# Side-chain recognition between a minibinder and a bacterial oxidase-like domain

The starting design was a 64-residue helical minibinder, modelled against a bacterial pyridoxamine 5'-phosphate oxidase N-terminal domain-containing protein.

Target sequence: MEFEEVRPHFETNHRGVITTFQANGAGHSSIVVCGAYQGNAAFVIVRGSSAKTRNLRRDPRCTVMSVSENWRTCAIVEGQATLMDYHNTDAEKMRVELREVFRACGDKDHPDWEEYDQAMVKQDAVIVLVKPDRVYGKLQ

Starting binder sequence: MDEEEFAKLSEREKRRVLREMVEEAVEDDGDFYEVVYWRIASVAKKDKGLYREFSARLRKLFSQ

In silico complex, binder last:
């Protein structure tokens, strides 16, 4: 199964779970608001100090599952995370990309884009792009 | 609750719902922060004042 086969599911189903690896090797799962962006499963970590950020910086391997509200379908991307943040990416690029990823995660509008930009800087936000290595799911 | 359901609430009820969302975010490692942030932004999409007030309350809970 290729990413393009599951991309529509990520574009319309934004309830997600990310599984990352802890330092001791154990899996860690958390809820994310996810989407599809530039051929990747994508989400924003709006508070960069979170556990999933630390896990991904240590080990970029992860799995993202998008699940439908009625529990009848799901799409899973297993792959490698690329992290964009204010320390490795130009601030203007971060501003643009953070808005684009927010839109890709299900909402074309934000109540206050200017406040969003400022809050993301203050909270050291991180963009996560998961490059697919393996894709599977139940689409029907 | 979606944006349309939220929009039908009175101002008092809107503030109660947003307060409860912020209170639900209490956690040790911040895993619920993202979901609560998105819920606030989603339901208050057309109310900049409420979004700003309650997203700020959320951030304050997690700052030292």
């Amino acid at each position: 199964m290729e990413f393009e086969e599951v991309r529509p599911h990520f574009e319309t189903n934004h309830r997600g779970v990310i599984t990352t690896f802890q330092a001791n090797g154990a899996g860690h799962s958390s809820i994310v608001v996810c989407g599809a962006y530039q051929g990747n499963a994508a989400f924003v970590i709006v508070r960069g100090s979170s556990a999933k950020t630390r896990n991904l910086r240590r080990d970029p391997r992860c799995t993202v599952m998008s699940v439908s509200e009625n529990w009848r379908t799901c799409a899973i991307v297993e792959g490698q995370a690329t992290l964009m943040d204010y320390h490795n990416t130009d601030a203007e690029k971060m501003r643009v990309e953070l808005r684009e990823v927010f839109r890709a995660c299900g909402d074309k509008d934000h109540p206050d884009w200017e406040e969003y930009d400022q809050a993301m800087v203050k909270q050291d936000a991180v963009i996560v792009l998961v490059k697919p290595d393996r894709v599977y799911g139940k689409l029907q | 609750m979606d944006e349309e359901e939220f929009a039908k609430l009175s101002e008092r009820e809107k503030r109660r719902v947003l307060r409860e969302m912020v209170e639900e975010a209490v956690e040790d490692d911040g895993d619920f922060y993202e979901v609560v942030y998105w819920r606030i932004a989603s339901v208050a999409k057309k109310d900049k004042g409420l979004y700003r007030e309650f997203s700020a309350r959320l951030r304050k809970l997690f700052s030292q």

The binder's third helix lay across the target's strands, near Ile31, Val33, Ile45 and the adjoining Val46, and reached the target's Phe102. Its fourth helix faced the target's His110–Asp112 loop and the helix running from Glu115 to Gln123.

No experiment supports the structures or binding outcomes described here; both are computed predictions. Each trial changed the working design, the best binder up to that point.

## The acidic patch and the strand surface

Trial 1 made the change R52Q, which was predicted to be damaging. Arg52, in the binder's fourth helix, had formed a salt bridge with the target's Asp112, and the variant could not be placed reliably. Neutral glutamine probably suited this acidic patch less well than a positive side chain.

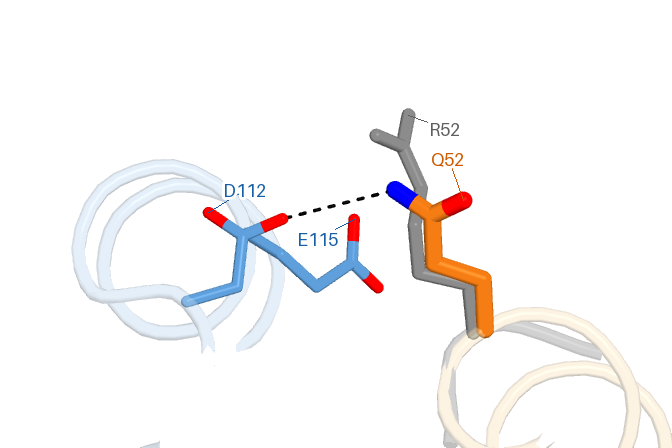
R52Q beside Asp112 and Glu115, with the old side chain gray, the new one orange and target residues blue. Dashes in these pictures mark polar contacts in a single prediction; some don't hold up in repeat predictions, and the text doesn't count them.

Trial 2, F32Y+E34D, gave a better predicted binder and became the working design. In the third helix, Tyr32 rested against the target's Ile31 as phenylalanine had. The shorter Asp34 kept glutamate's hydrogen bond to the target's Val46 backbone and added a salt bridge to the target's Lys52. That pairing was a plausible source of the gain, although the changes were not separated.

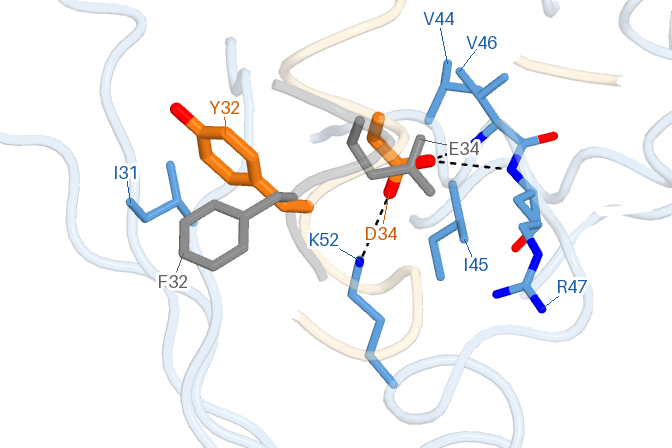
F32Y+E34D with the target's Ile31, Ile45, Val46 and Lys52.

In trial 3, E24A+W38F+K45A outperformed the working design in silico and was carried forward. Position 24, in the second helix, stayed clear of the target, while Ala45, in a loop, gave up lysine's salt bridge to the target's Asp107. In the third helix, Phe38 kept tryptophan's contacts with the target's Val33 and Phe102 and exchanged Asp107 for Val44 and Val46. The smaller, wholly nonpolar ring may have fitted this hydrophobic pocket better.

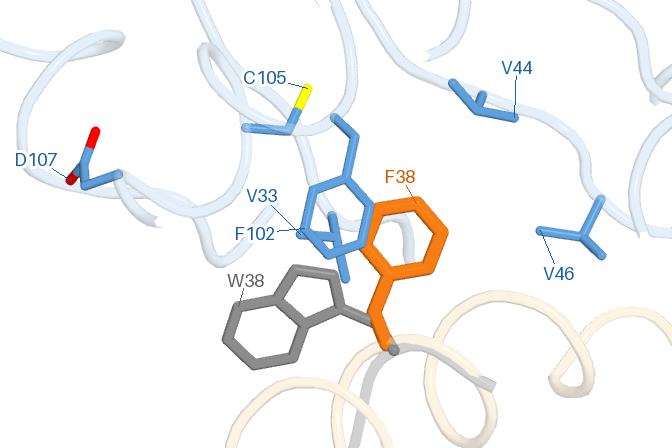
W38F among the target's Val33, Val44, Val46, Phe102 and Asp107.

## The hydrophobic pocket and its rim

Trial 4, Y37V+K48A, brought a large predicted loss. The binder's Tyr37, in the third helix, had touched the target's Val46, Tyr116 and Met120 and hydrogen-bonded to His110; valine made no lasting contact. Ala48, in the fourth helix, only grazed the target's Asp112, against which lysine had lain. Both side chains had apparently become too short to reach their partners.

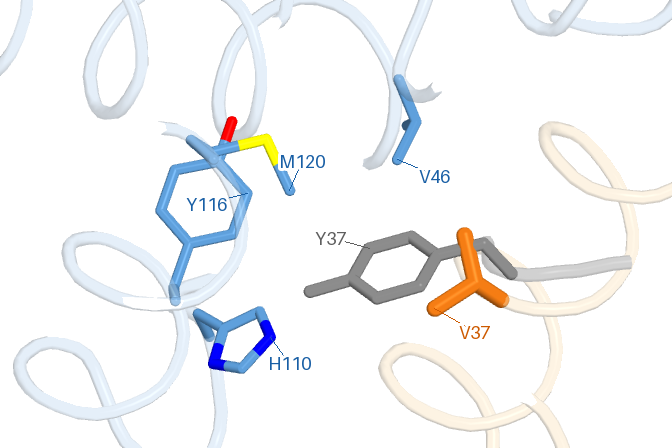
Y37V with the target's Val46, His110, Tyr116 and Met120.

The changes of trial 5, A45G+R52K+S55L, were predicted to be very harmful. The binder's Lys52 preserved the salt bridge to the target's Asp112, and positions 45 and 55 remained peripheral. Elsewhere, the binder's Tyr37 lost its hydrogen bond to the target's His110. Glycine may have loosened the loop, but the local contacts did not explain so large a loss.

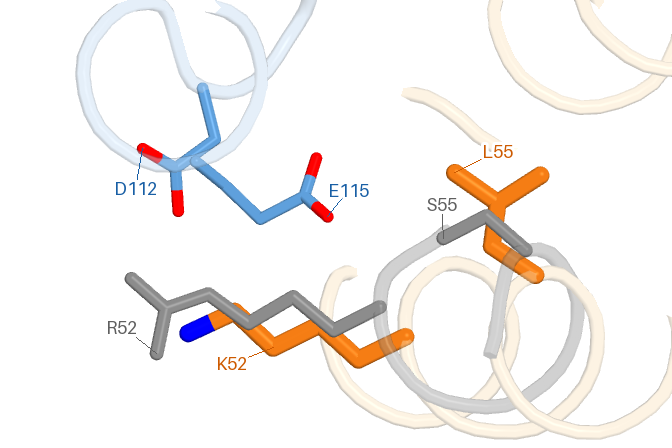
R52K+S55L near the target's Asp112 and Glu115.

With G30A+F38H+R52L, trial 6 underperformed in silico. The binder's Ala30, in a loop, merely brushed the target's Ser30. His38 kept the target's Val33 and Phe102 but lost Val44 and Val46, and Leu52 traded the Asp112 salt bridge for contact with the target's Glu115. A polar ring in a nonpolar pocket and a nonpolar chain beside acids were both plausible mismatches.

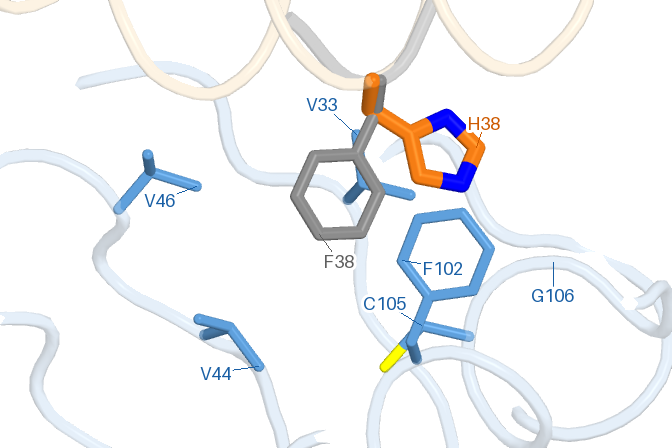
F38H among the target's Val33, Val44, Val46 and Phe102.

Trial 7, F38A+Y51N, produced a poorer predicted binder. Ala38 left the pocket largely empty. In the fourth helix, Tyr51 had spread over the target's His110–Asp112 loop and hydrogen-bonded to His110 and Glu115, whereas asparagine retained only Pro111. Either loss of reach could have been responsible.

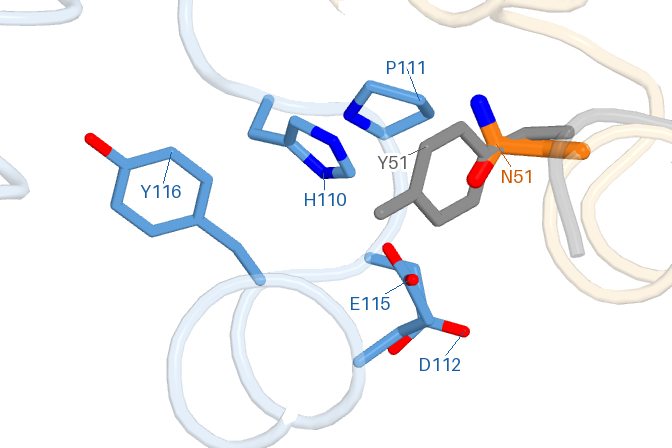
Y51N beside the target's His110, Pro111, Asp112 and Glu115.

Y32L+Y37F+A44I, in trial 8, was predicted to be severely damaging. No dependable complex emerged, so the new contacts were unknown. Within the third helix, Tyr32 had met the target's Ile31, and Ala44 had grazed its Pro111. Phe37 lacked the hydroxyl for bonding to the target's His110 and Ile44 added bulk, but neither could be singled out.

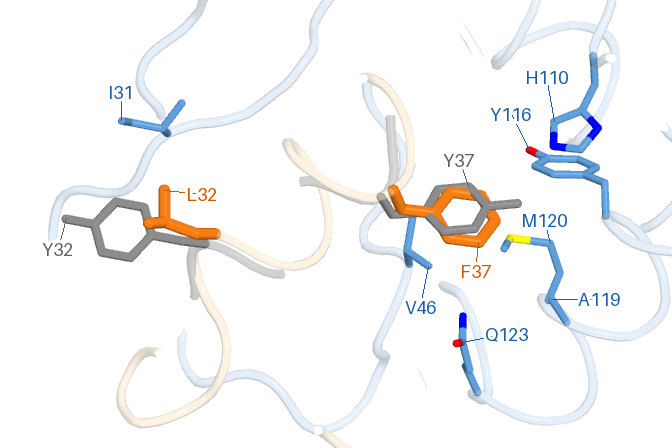
Y32L+Y37F with the target's Ile31, Val46, His110, Tyr116 and Met120.

Trial 9 introduced D34V+F38M, another large predicted loss. The binder's position again became uncertain. Valine could not reproduce Asp34's hydrogen bonds to the target's Val46 and Arg47 backbone or its salt bridge to the target's Lys52. Flexible methionine may also have filled the pocket less firmly than a ring.

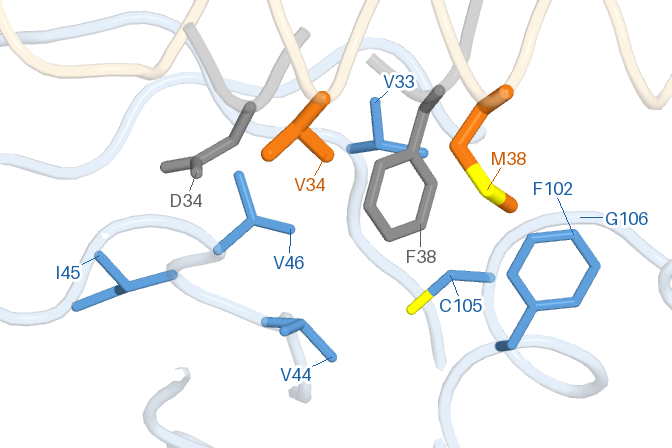
D34V+F38M near the target's Val33, Ile45, Val46 and Phe102.

## The target's loop and the interface margins

In trial 10, E3R+K48M+Y51W underperformed badly in silico, with no trustworthy placement. Glu3, in the binder's first helix, had paired with the target's Lys108, which arginine would tend to repel. Methionine removed a positive charge beside the target's Asp112, and tryptophan put a larger ring against that same loop. Any of these might have contributed.

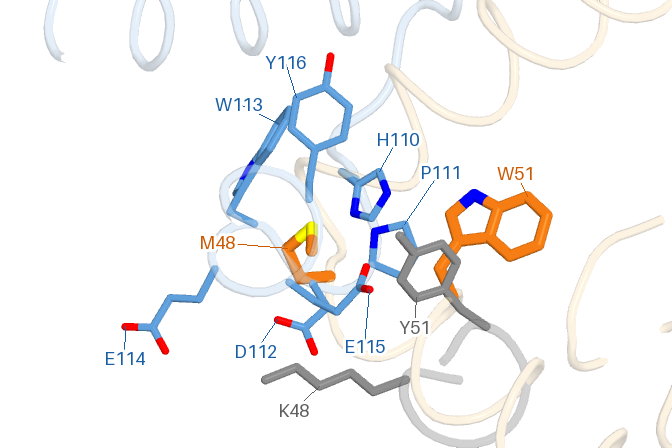
K48M+Y51W laid onto the earlier design's pose, beside the target's His110, Pro111, Asp112 and Glu115.

Trial 11 tested Y32A alone, which was predicted to be tolerated, leaving the working design unchanged. Alanine still touched the target's Ile31, suggesting that this contact did not need a ring.

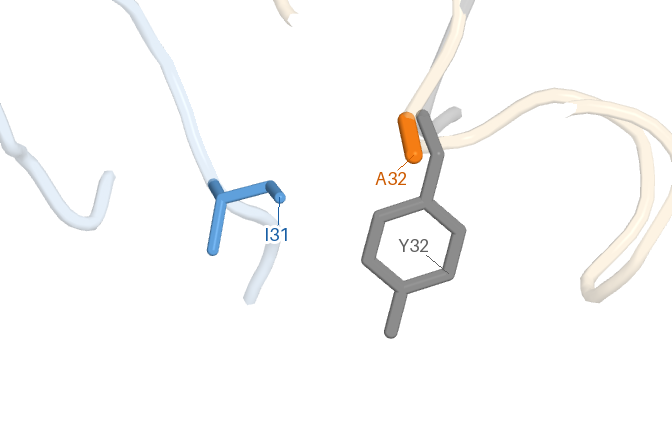
Y32A beside the target's Ile31.

F62L, in trial 12, was predicted to be harmless but no advance, and was not kept. Near the end of the fourth helix, leucine maintained phenylalanine's contact with the target's Arg47 and also reached its Gln123. Either hydrophobic shape seemed adequate.

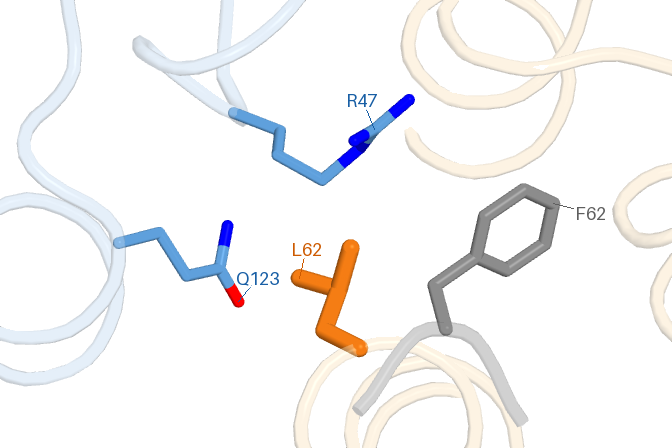
F62L with the target's Arg47 and Gln123.

Trial 13, V35S+Y37H+R59A, yielded a far poorer predicted binder. In the third helix, Ser35 kept the target's Ile31 but lost its Val32, and His37 retained only Val46 of tyrosine's partners. In the fourth helix, Ala59 gave up arginine's salt bridge to the target's Glu115. Relieving a like-charge approach to the target's Lys122 apparently did not compensate.

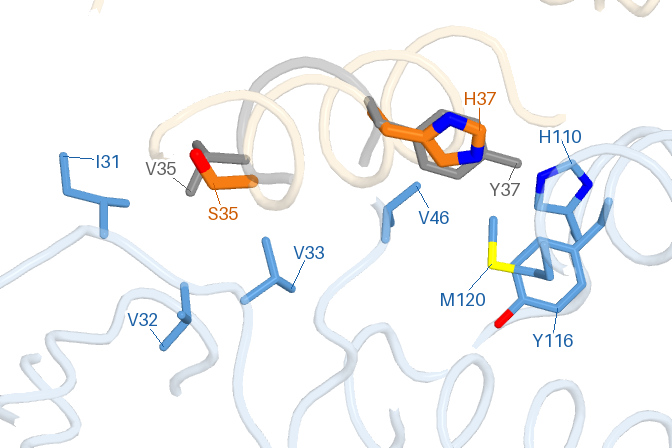
V35S+Y37H with the target's Ile31, Val32, Val46, Tyr116 and Met120.

## Around the target's Pro111, Phe102 and Glu115

The single change of trial 14, Y51R, was predicted to be advantageous and entered the working design. Arginine surrendered tyrosine's contacts with the target's His110 and Asp112, but stayed against Pro111 and replaced the hydrogen bond to Glu115 with a salt bridge. At this acidic site, a complementary charge seemed to matter more than broad coverage.

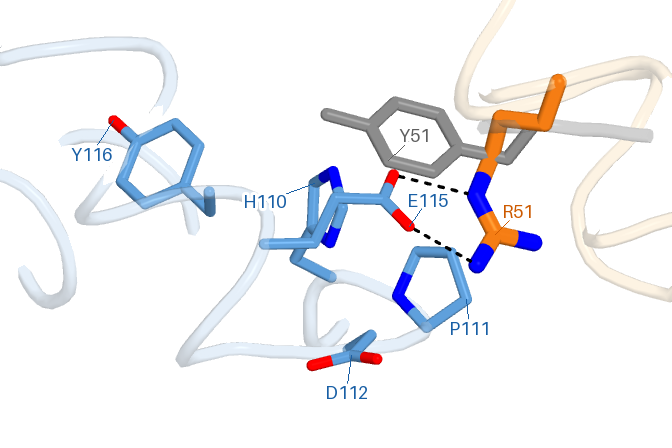
Y51R beside the target's His110, Pro111, Asp112 and Glu115.

Trial 15, Y32A+A41V+L61A, delivered a predicted gain and was adopted. Ala32 still met the target's Ile31, and position 61, in the fourth helix, had no steady partner before or after. In the third helix, Val41 settled against the target's His110 and Pro111, which alanine had only skimmed. Filling that gap was the likeliest benefit, since Y32A alone had been neutral, though L61A could have acted indirectly.

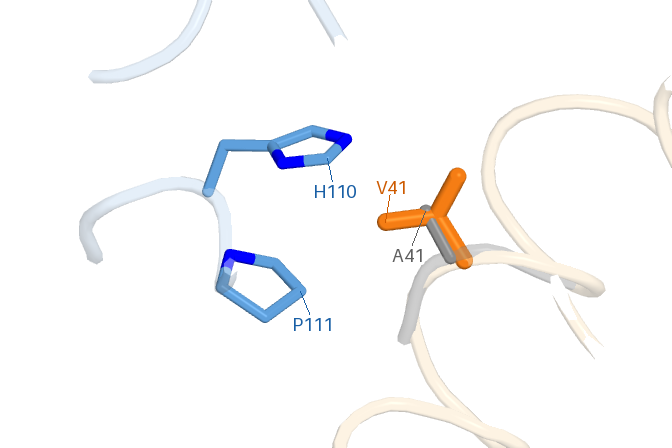
A41V against the target's His110 and Pro111.

For trial 16, D34W+F38I+A45V, the prediction was strongly damaging. The binder shifted, and Trp34 entered the pocket formed by the target's Val33, Val44 and Phe102, abandoning aspartate's backbone hydrogen bond and salt bridge. Ile38 retained only the target's Phe102, and Val45 drew back from its Pro111. The new hydrophobic contacts apparently could not replace the earlier arrangement.

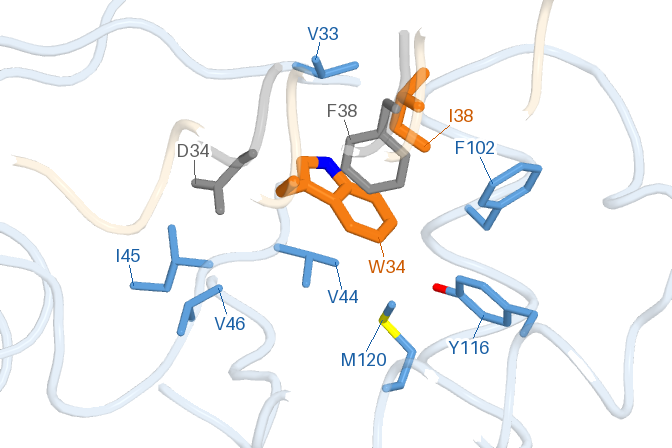
D34W+F38I among the target's Val33, Val44, Val46, Phe102 and Tyr116.

Trial 17 made R52K on its own, which was predicted to be tolerated, without benefit, and was not retained. Lysine lay against the target's Glu115 just as arginine by then did. Set beside the losses involving glutamine and leucine, this suggested that positive charge mattered more than which residue supplied it.

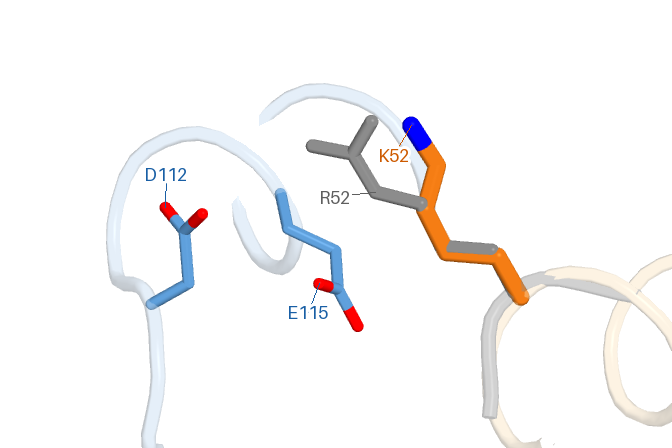
R52K near the target's Asp112 and Glu115.

## The interface as a whole

The best design came from trial 15 and carried E24A+F32A+E34D+W38F+A41V+K45A+Y51R+L61A relative to the start. It was a far better predicted binder, with a confidently modelled interface.

Final binder sequence: MDEEEFAKLSEREKRRVLREMVEAAVEDDGDAYDVVYFRIVSVAAKDKGLRREFSARLRKAFSQ

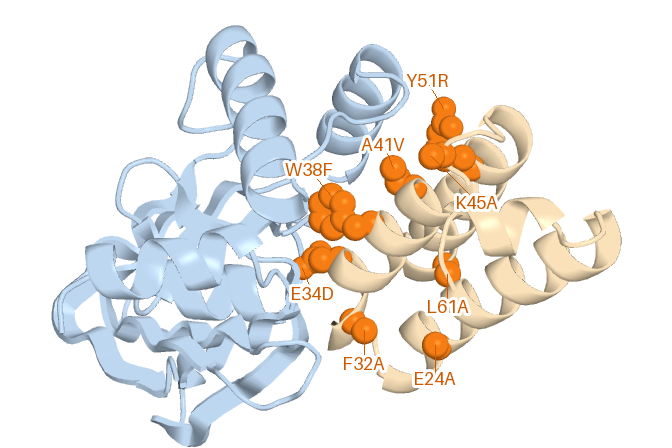
The final complex, with the target pale blue, the binder pale orange and side chains that differ from the start as orange spheres.

The predictions favored a third helix anchored by polar and hydrophobic contacts together. The binder's Asp34 engaged the target's Val46 backbone and Lys52, while Phe38 filled the pocket at the target's Val33, Val46 and Phe102. The binder's Tyr37 reached the target's Ala119 and Met120, and its Val35 and Val41 covered the target's Ile31 and Pro111, respectively. Along the fourth helix, the predictions favored long, positive side chains at binder positions 48, 51 and 52, facing the target's Asp112 and Glu115. Binder position 32 accepted alanine, and position 62 accepted leucine.

The predictions disfavored removing the positive charge at binder position 52. On the less certain evidence of combined changes, they also argued against a hydrophobic residue at 34, replacing the tyrosine at 37, a small, polar or non-aromatic side chain at 38, and neutral residues at 48 or 59.